# Antibody substitutions at an interface with FlgB

The target was the flagellar basal body rod protein FlgB from a Planctomycetota bacterium.

Target sequence: MDVSGNNGRLLVNLMSAAARRAEVIANNIANQNTPGFKRSTVEFEDLLARELRSGASGRDLLALAPEEQIDLVSPSNGEGNNVHMELETNAMNQNRLMYETYSAILKTRMELIRASIEESR

Starting antibody Fv, numbered sequentially along each chain: VH: QVHLVQSGAEVKKPGASVKVSCKASGYTFTNDAIHWVRQAPGQRLEWMGWIYPNYETPRYSQKFQDRVTITRDTSASTAYMELSSLRSEDTAVYYCALGRLSRLGGGLEIWGQGTMVTVSS VL: DIVMTQSPDSLAVSLGERATINCKSSQNLFHFLLGANVLAWYQQKPGQPPKLLFYWAARRASGVPDRFSGSGSGTDFTLTISSLQAEDVAVYYCHQGSSNSYTFGGGTKVEIK

Modelled complex:
Amino acid sequence: MDVSGNNGRLLVNLMSAAARRAEVIANNIANQNTPGFKRSTVEFEDLLARELRSGASGRDLLALAPEEQIDLVSPSNGEGNNVHMELETNAMNQNRLMYETYSAILKTRMELIRASIEESR
Amino acid sequence: QVHLVQSGAEVKKPGASVKVSCKASGYTFTNDAIHWVRQAPGQRLEWMGWIYPNYETPRYSQKFQDRVTITRDTSASTAYMELSSLRSEDTAVYYCALGRLSRLGGGLEIWGQGTMVTVSS
Amino acid sequence: DIVMTQSPDSLAVSLGERATINCKSSQNLFHFLLGANVLAWYQQKPGQPPKLLFYWAARRASGVPDRFSGSGSGTDFTLTISSLQAEDVAVYYCHQGSSNSYTFGGGTKVEIK
Repeated sequence: MDVSGNNGRLLVNLMSAAARRAEVIANNIANQNTPGFKRSTVEFEDLLARELRSGASGRDLLALAPEEQIDLVSPSNGEGNNVHMELETNAMNQNRLMYETYSAILKTRMELIRASIEESR
Repeated sequence: QVHLVQSGAEVKKPGASVKVSCKASGYTFTNDAIHWVRQAPGQRLEWMGWIYPNYETPRYSQKFQDRVTITRDTSASTAYMELSSLRSEDTAVYYCALGRLSRLGGGLEIWGQGTMVTVSS
Repeated sequence: DIVMTQSPDSLAVSLGERATINCKSSQNLFHFLLGANVLAWYQQKPGQPPKLLFYWAARRASGVPDRFSGSGSGTDFTLTISSLQAEDVAVYYCHQGSSNSYTFGGGTKVEIK
């Protein structure tokens, strides 16, 4: 069993990133009809995965922050707006699933830690 | 107690579609993923996909992604699996299954009784 | 997809003797955030749905007799029946539940010698 608190803190960072991503997606949706609006994204999980593959320390992983980026690649409509509602809705649903998964892992880890303490008594 | 009750056996011709239902009973419909797994006679178990009842976000195995559609009706506590463009090698028992920790790799605790689908000319 | 390879394909064991079933994954099944190996074992008897025996490699499911044990980590996993009983005649499957792709091993048929 990993007794380090780093995974618990990483999960909190992942949940925080997902919460921020939900806000960004909601803002994109709110601006689906705003002339000239460019959607934004929040990148975190891919950054974390790359650092894990490179062998980054737990401290380096905890220092990672989500990156909010303006999407200049997606096609725009005739008014310069690049929000696509079906894609934003899919992203929101995927993001909620990710958040729920991180939350479930954290709950499971806390239950395992509690059980370990009970055995030590 | 949780029970998964599946629709009855089906006989289909090649090229047709089949839709198998899986009703959860004996509990409030949960946030746990409903999985679909099939087994051809004498063959291994094959995972087909899953859906979270609360999010309508299905995931499919790469083998079936072009032919399978997994849906749900939350008010009826029922999940559905539809397989299109049937071939003789799709003759199998089709199971639905769930587990409290399945999103975390915790296995499938509860299985439906299975639905035999026979594809023949 | 993660390929799950079981060995042997079939196994004949005398009553009361040890049966050992191996499962190897093409990728490491250790889930970094969860801190567990996402590997499950199932027993299936003819005409029945599978029955969960173990999850996270070694955690026993409800109602599984003590003679069964699960072990292993990373890519190599083992299901052991310490003293085979007549009711243990079945096909045993390993199953990985990591990522978007869930796969079963090919199965190991356990018979009485």

Every structure and effect described here came from computational prediction, and none was measured.

## Heavy-chain R103F and L104I

Within the binder, heavy-chain R103F and L104I decreased predicted affinity relative to the starting design, the initial reference. In CDR-H3, R103 had only grazed target E100, T101 and A104, whereas phenylalanine settled against the latter two. Isoleucine kept the leucine's contact with target I105 but lost A104, and heavy-chain Y55 lost its hydrogen bond to target E100. These losses may have outweighed the new packing, and neither substitution was kept.

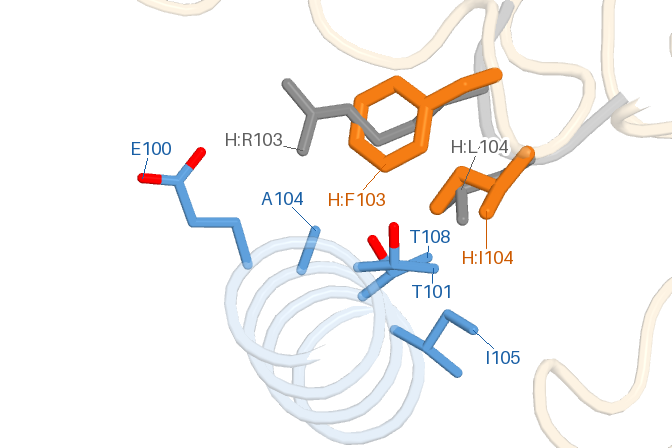
Heavy-chain R103F and L104I near target E100, T101, A104 and I105, with old side chains gray, new ones orange and target residues blue. Only one of the repeated predictions is pictured each time, with dashes for its possible hydrogen bonds; some don't hold up in repeat predictions, and the text doesn't count them.

## Heavy-chain R103S and light-chain F32H

When we introduced heavy-chain R103S and light-chain F32H, we saw much looser predicted binding. F32, in CDR-L1, had rested against target L10 and L52 while its backbone hydrogen-bonded to N7. The variant could not be placed reliably, so its contacts were unknown. Polar histidine plausibly suited those leucines poorly, although losing the arginine could also have mattered.

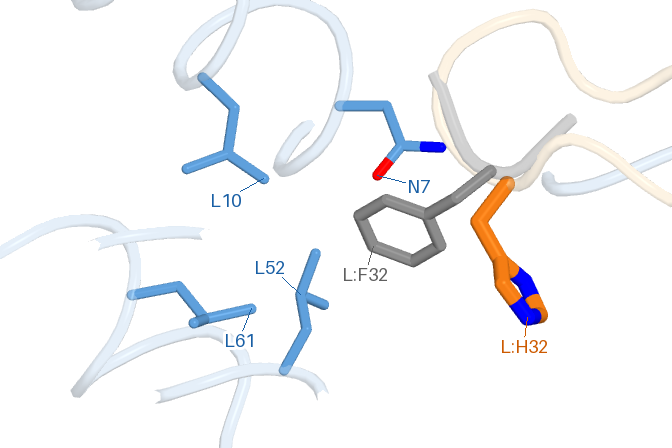
Light-chain F32H, laid onto the reference pose, near target N7, L10, L52 and L61.

## Heavy-chain Y55N and light-chain L33I

Heavy-chain Y55N with light-chain L33I greatly weakened modelled affinity. Y55, in CDR-H2, had lain against target R96 and E100, and L33 had nestled among target L11, L14 and I105. No dependable pose emerged. Asparagine lacks tyrosine's broad ring, and isoleucine branches closer to the backbone than leucine, so either could have spoiled the fit.

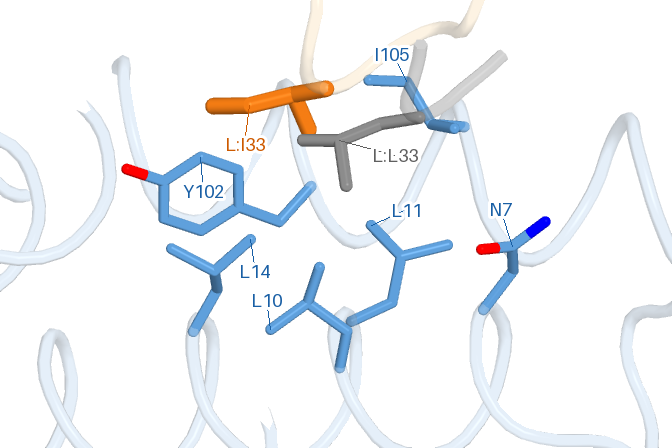
Light-chain L33I beside target L10, L11, L14 and I105.

## Heavy-chain Y55E and light-chain L34V

Once heavy-chain Y55E and light-chain L34V were made, the binder was predicted to grip far more loosely than the reference. Its placement was uncertain. Glutamate would have put a negative charge near target E100, while the shorter valine might have fallen short of target I105, which L34 had touched.

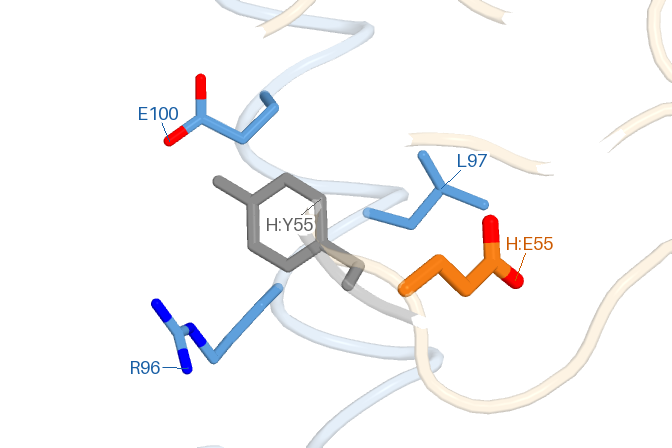
Heavy-chain Y55E, laid onto the reference pose, near target R96, L97 and E100.

## Heavy-chain Y55R and light-chain F32W

When introduced together, heavy-chain Y55R and light-chain F32W severely impaired predicted binding. Arginine could in principle pair with target E100, but it would also sit near the positive R96. Tryptophan may have been too bulky for phenylalanine's place against target L10 and L52. Without a trustworthy pose, both explanations remained conjecture.

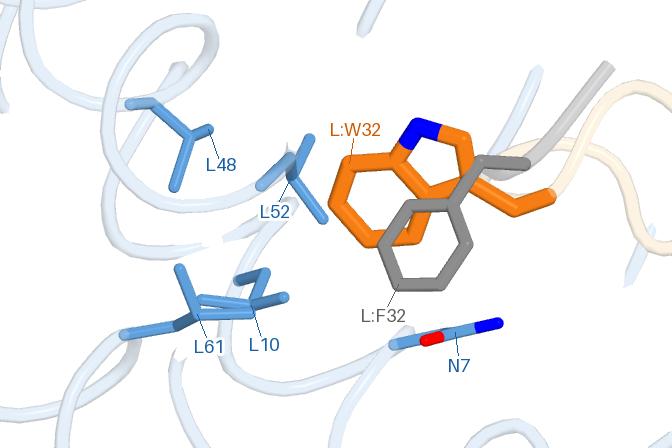
Light-chain F32W near target N7, L10, L48, L52 and L61.

## Heavy-chain Y55T

The heavy-chain Y55T substitution alone decreased computed affinity. Threonine touched target L97 but gave up the tyrosine's packing against R96 and E100, along with the hydrogen bond to E100. Keeping a hydroxyl group was apparently not enough without the ring's reach and surface. The starting design remained the reference.

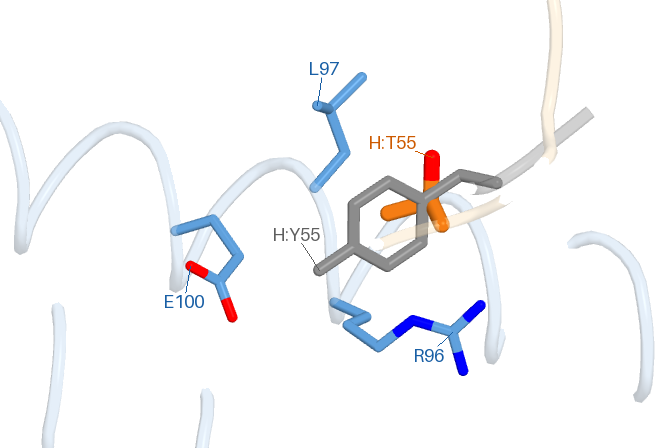
Heavy-chain Y55T beside target R96, L97 and E100.

## Heavy-chain T57V and L104V

With heavy-chain T57V and L104V, we saw tighter predicted binding. T57, in CDR-H2, had only brushed target N93. Valine, similar in shape but with a methyl in place of the hydroxyl, packed against both N93 and L97, and heavy-chain W50 also gained contact with L97. Heavy-chain V104 preserved the leucine's contacts with target A104 and I105.

Better nonpolar coverage of L97 was a plausible explanation, though neither substitution was tested alone. The gain came despite heavy-chain Y55 losing its hydrogen bond to target E100, suggesting that this bond was dispensable. The variant became the reference.

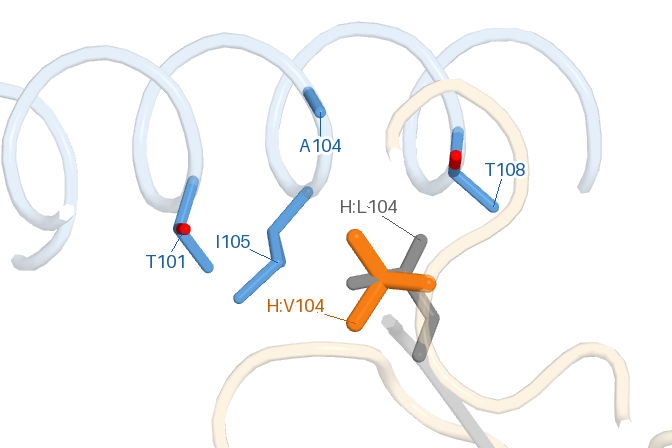
Heavy-chain L104V near target T101, A104, I105 and T108.

## Heavy-chain Y55F and L101V

Heavy-chain Y55F with L101V weakened predicted affinity. Phenylalanine retained the tyrosine's contacts in the new reference, with target R96, L97 and E100. In CDR-H3, however, L101 had pressed against target T101, and valine merely skimmed A104. The contacts therefore pointed toward the shortened side chain, without excluding a role for the missing hydroxyl.

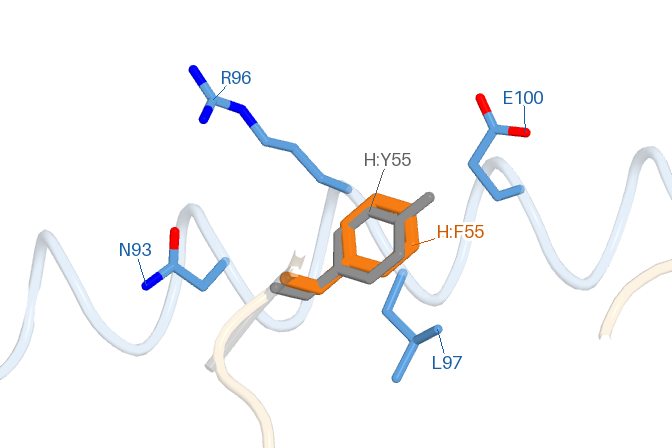
Heavy-chain Y55F beside target N93, R96, L97 and E100.

## Heavy-chain S102T and light-chain L33Y

Once heavy-chain S102T and light-chain L33Y were in place, the modelled grip was far looser than that of the reference. S102 had made only marginal contact with target T108, whereas L33 had fitted against target L11 and L14. The variant had no reliable placement. A large ring with a polar tip may have suited that aliphatic patch poorly, but the threonine's contribution was unknown.

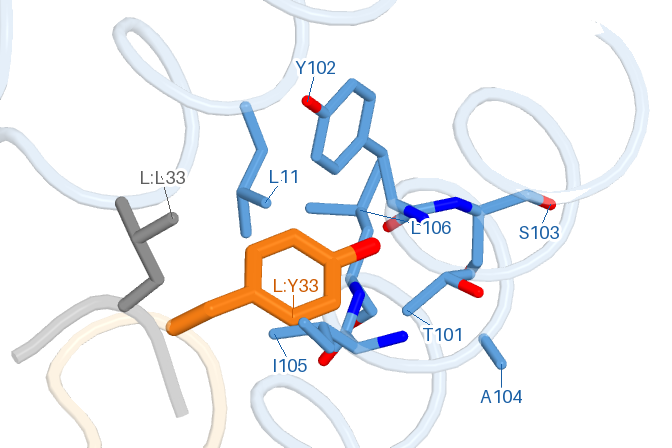
Light-chain L33Y, laid onto the reference pose, near target L11, T101, Y102 and I105.

## Light-chain L34W

Introduced by itself, light-chain L34W severely impaired predicted binding. Tryptophan touched target I105 and T108, just as leucine had. Elsewhere, heavy-chain V104 lost target I105, while light-chain L33 gained it and heavy-chain L101 gained target E100. The bulky ring may have disturbed its neighbors, but these contacts did not explain so large a decline.

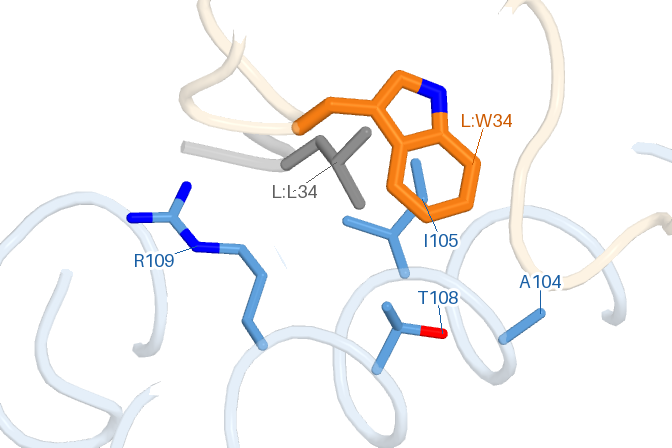
Light-chain L34W beside target A104, I105, T108 and R109.

## Heavy-chain Y55K and V104K

The heavy-chain Y55K and V104K substitutions sharply decreased computed affinity. The binder's position could not be established. One lysine replaced the ring lying across target R96, L97 and E100, and the other brought a charge toward nonpolar A104 and I105. Burying a charge without a partner is costly, which may have contributed.

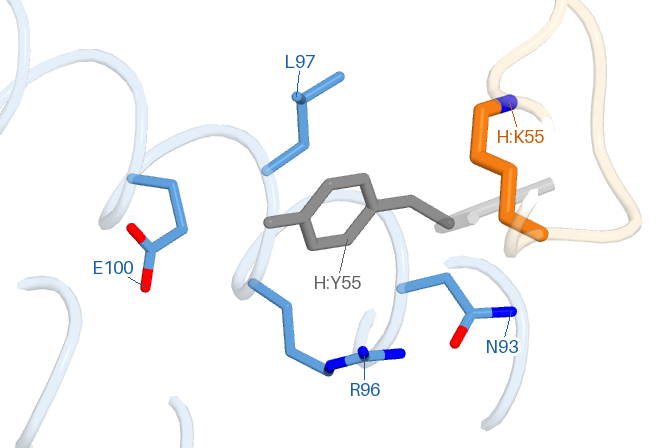
Heavy-chain Y55K, laid onto the reference pose, near target N93, R96, L97 and E100.

## Heavy-chain Y55N and light-chain L34I

When we introduced heavy-chain Y55N and light-chain L34I, predicted binding became much looser, with no convincing pose. Asparagine again removed the aromatic surface, and isoleucine altered the shape presented to target I105 and T108. Because Y55N had already appeared in a poor variant, this result said little about the isoleucine itself.

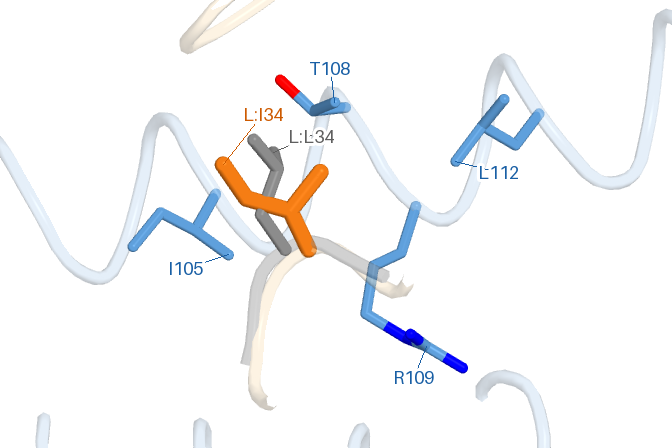
Light-chain L34I near target I105, T108, R109 and L112.

## Heavy-chain Y55T and V57Y

Heavy-chain Y55T with V57Y greatly weakened modelled affinity. Threonine kept only target R96, and the new tyrosine scarcely reached target N93. Both positions lost target L97, as did heavy-chain W50. Heavy-chain V104 gained packing and a backbone hydrogen bond with target T108, but these apparently did not compensate. Moving the ring two positions along the loop had not reproduced its contacts.

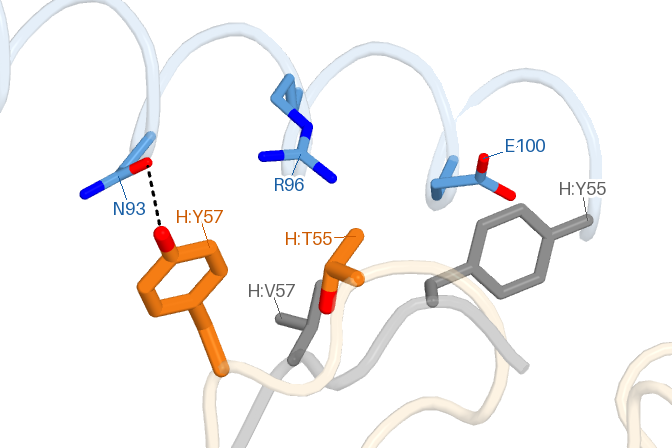
Heavy-chain Y55T and V57Y, with the reference laid onto the new pose, near target N93, R96 and E100.

## Heavy-chain E56N and G99S

Once heavy-chain E56N and G99S were made, the binder was expected to grip more tightly than the reference. Neither position touched the target consistently, before or after, so contacts did not explain the gain. Removing a negative charge from CDR-H2 or restricting flexibility at the base of CDR-H3 might have acted indirectly. Both substitutions were carried into the new reference.

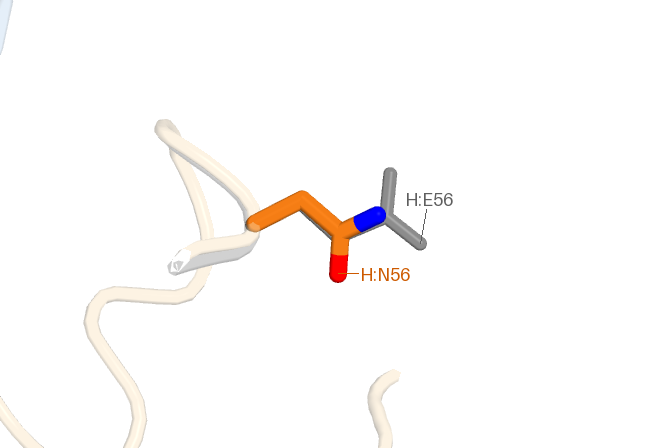
Heavy-chain E56N, with no target residue close enough to be drawn.

## Heavy-chain R59Q and light-chain L34Q

Introduced together, heavy-chain R59Q and light-chain L34Q strongly impaired predicted binding. In CDR-H2, glutamine lost the arginine's faint contact with target Q94. Light-chain Q34 formed a backbone hydrogen bond to target R109 but abandoned the leucine's packing against I105 and T108. That nonpolar contact was probably worth more than the new bond, although the two substitutions were not separated.

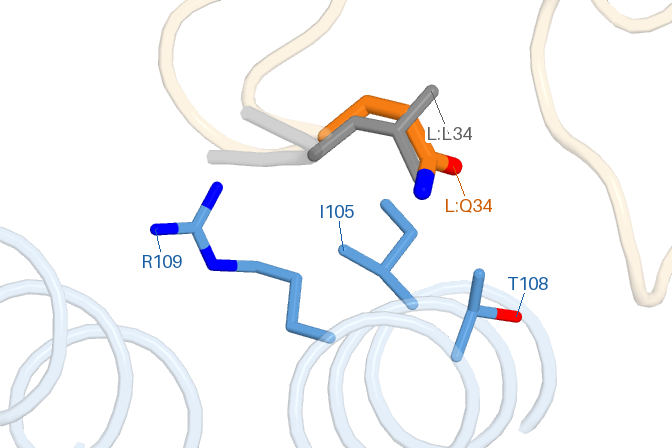
Light-chain L34Q near target I105, T108 and R109.

## Light-chain A36L

The light-chain A36L substitution increased predicted affinity. Alanine, in CDR-L1, had made no lasting contact, whereas leucine reached target L112. Light-chain L33 also regained contact with target I105. The longer side chain seemed to extend the hydrophobic interface along the helix, and this variant became the reference.

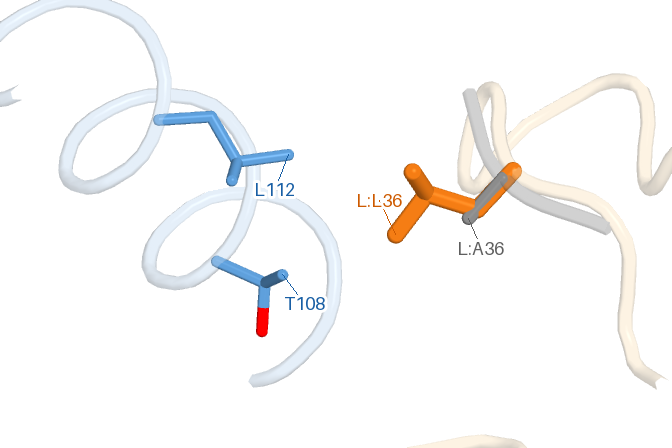
Light-chain A36L beside target T108 and L112.

## The resulting design

The best design combined heavy-chain E56N, T57V, G99S and L104V with light-chain A36L. Its predicted binding was much better than at the start, and its interface was modelled with confidence.

Final sequence: VH: QVHLVQSGAEVKKPGASVKVSCKASGYTFTNDAIHWVRQAPGQRLEWMGWIYPNYNVPRYSQKFQDRVTITRDTSASTAYMELSSLRSEDTAVYYCALSRLSRVGGGLEIWGQGTMVTVSS VL: DIVMTQSPDSLAVSLGERATINCKSSQNLFHFLLGLNVLAWYQQKPGQPPKLLFYWAARRASGVPDRFSGSGSGTDFTLTISSLQAEDVAVYYCHQGSSNSYTFGGGTKVEIK

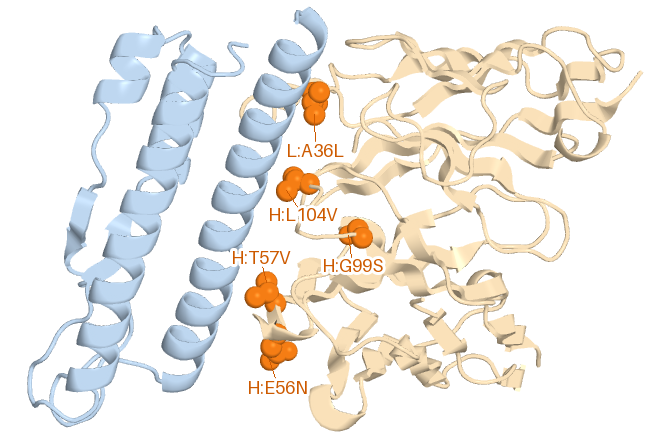
The final complex, with the target pale blue, the binder pale orange and side chains that differ from the start as orange spheres.

## What the predictions favored against FlgB

The predictions favored close, mostly nonpolar packing against the target's helices. Heavy-chain Y52, Y55, V57 and L101 gathered around target L97, with Y55 also spanning R96 and E100, and L101 reaching T101. The preferred side chains were tyrosine at heavy-chain 55, compact valines at 57 and 104, and leucine at 101. Heavy-chain N56 and S99 were favored as a pair, without direct contacts.

In the light chain, the predictions favored F32 against target L10 and L52, and leucines at 33, 34 and 36 to cover target L11, L14, I105, T108 and L112. Light-chain F30 and W56 added contacts with target M1 and T108, respectively. Hydrogen bonds supplemented this packing: heavy-chain R59 reached target Q94, and backbone bonds linked heavy-chain Y55 to target N93, light-chain F32 to target N7, and light-chain L33 and L34 to target R109.

The clearest substitutions to avoid, each tested alone, were threonine at heavy-chain 55 and tryptophan at light-chain 34. Paired variants also argued, less directly, against charges at heavy-chain 55 or 104 and against polar, bulkier or differently branched replacements at light-chain 32 to 34. Overall, the predictions favored preserving those fitted side chains and adding aliphatic contact at the edges of the interface.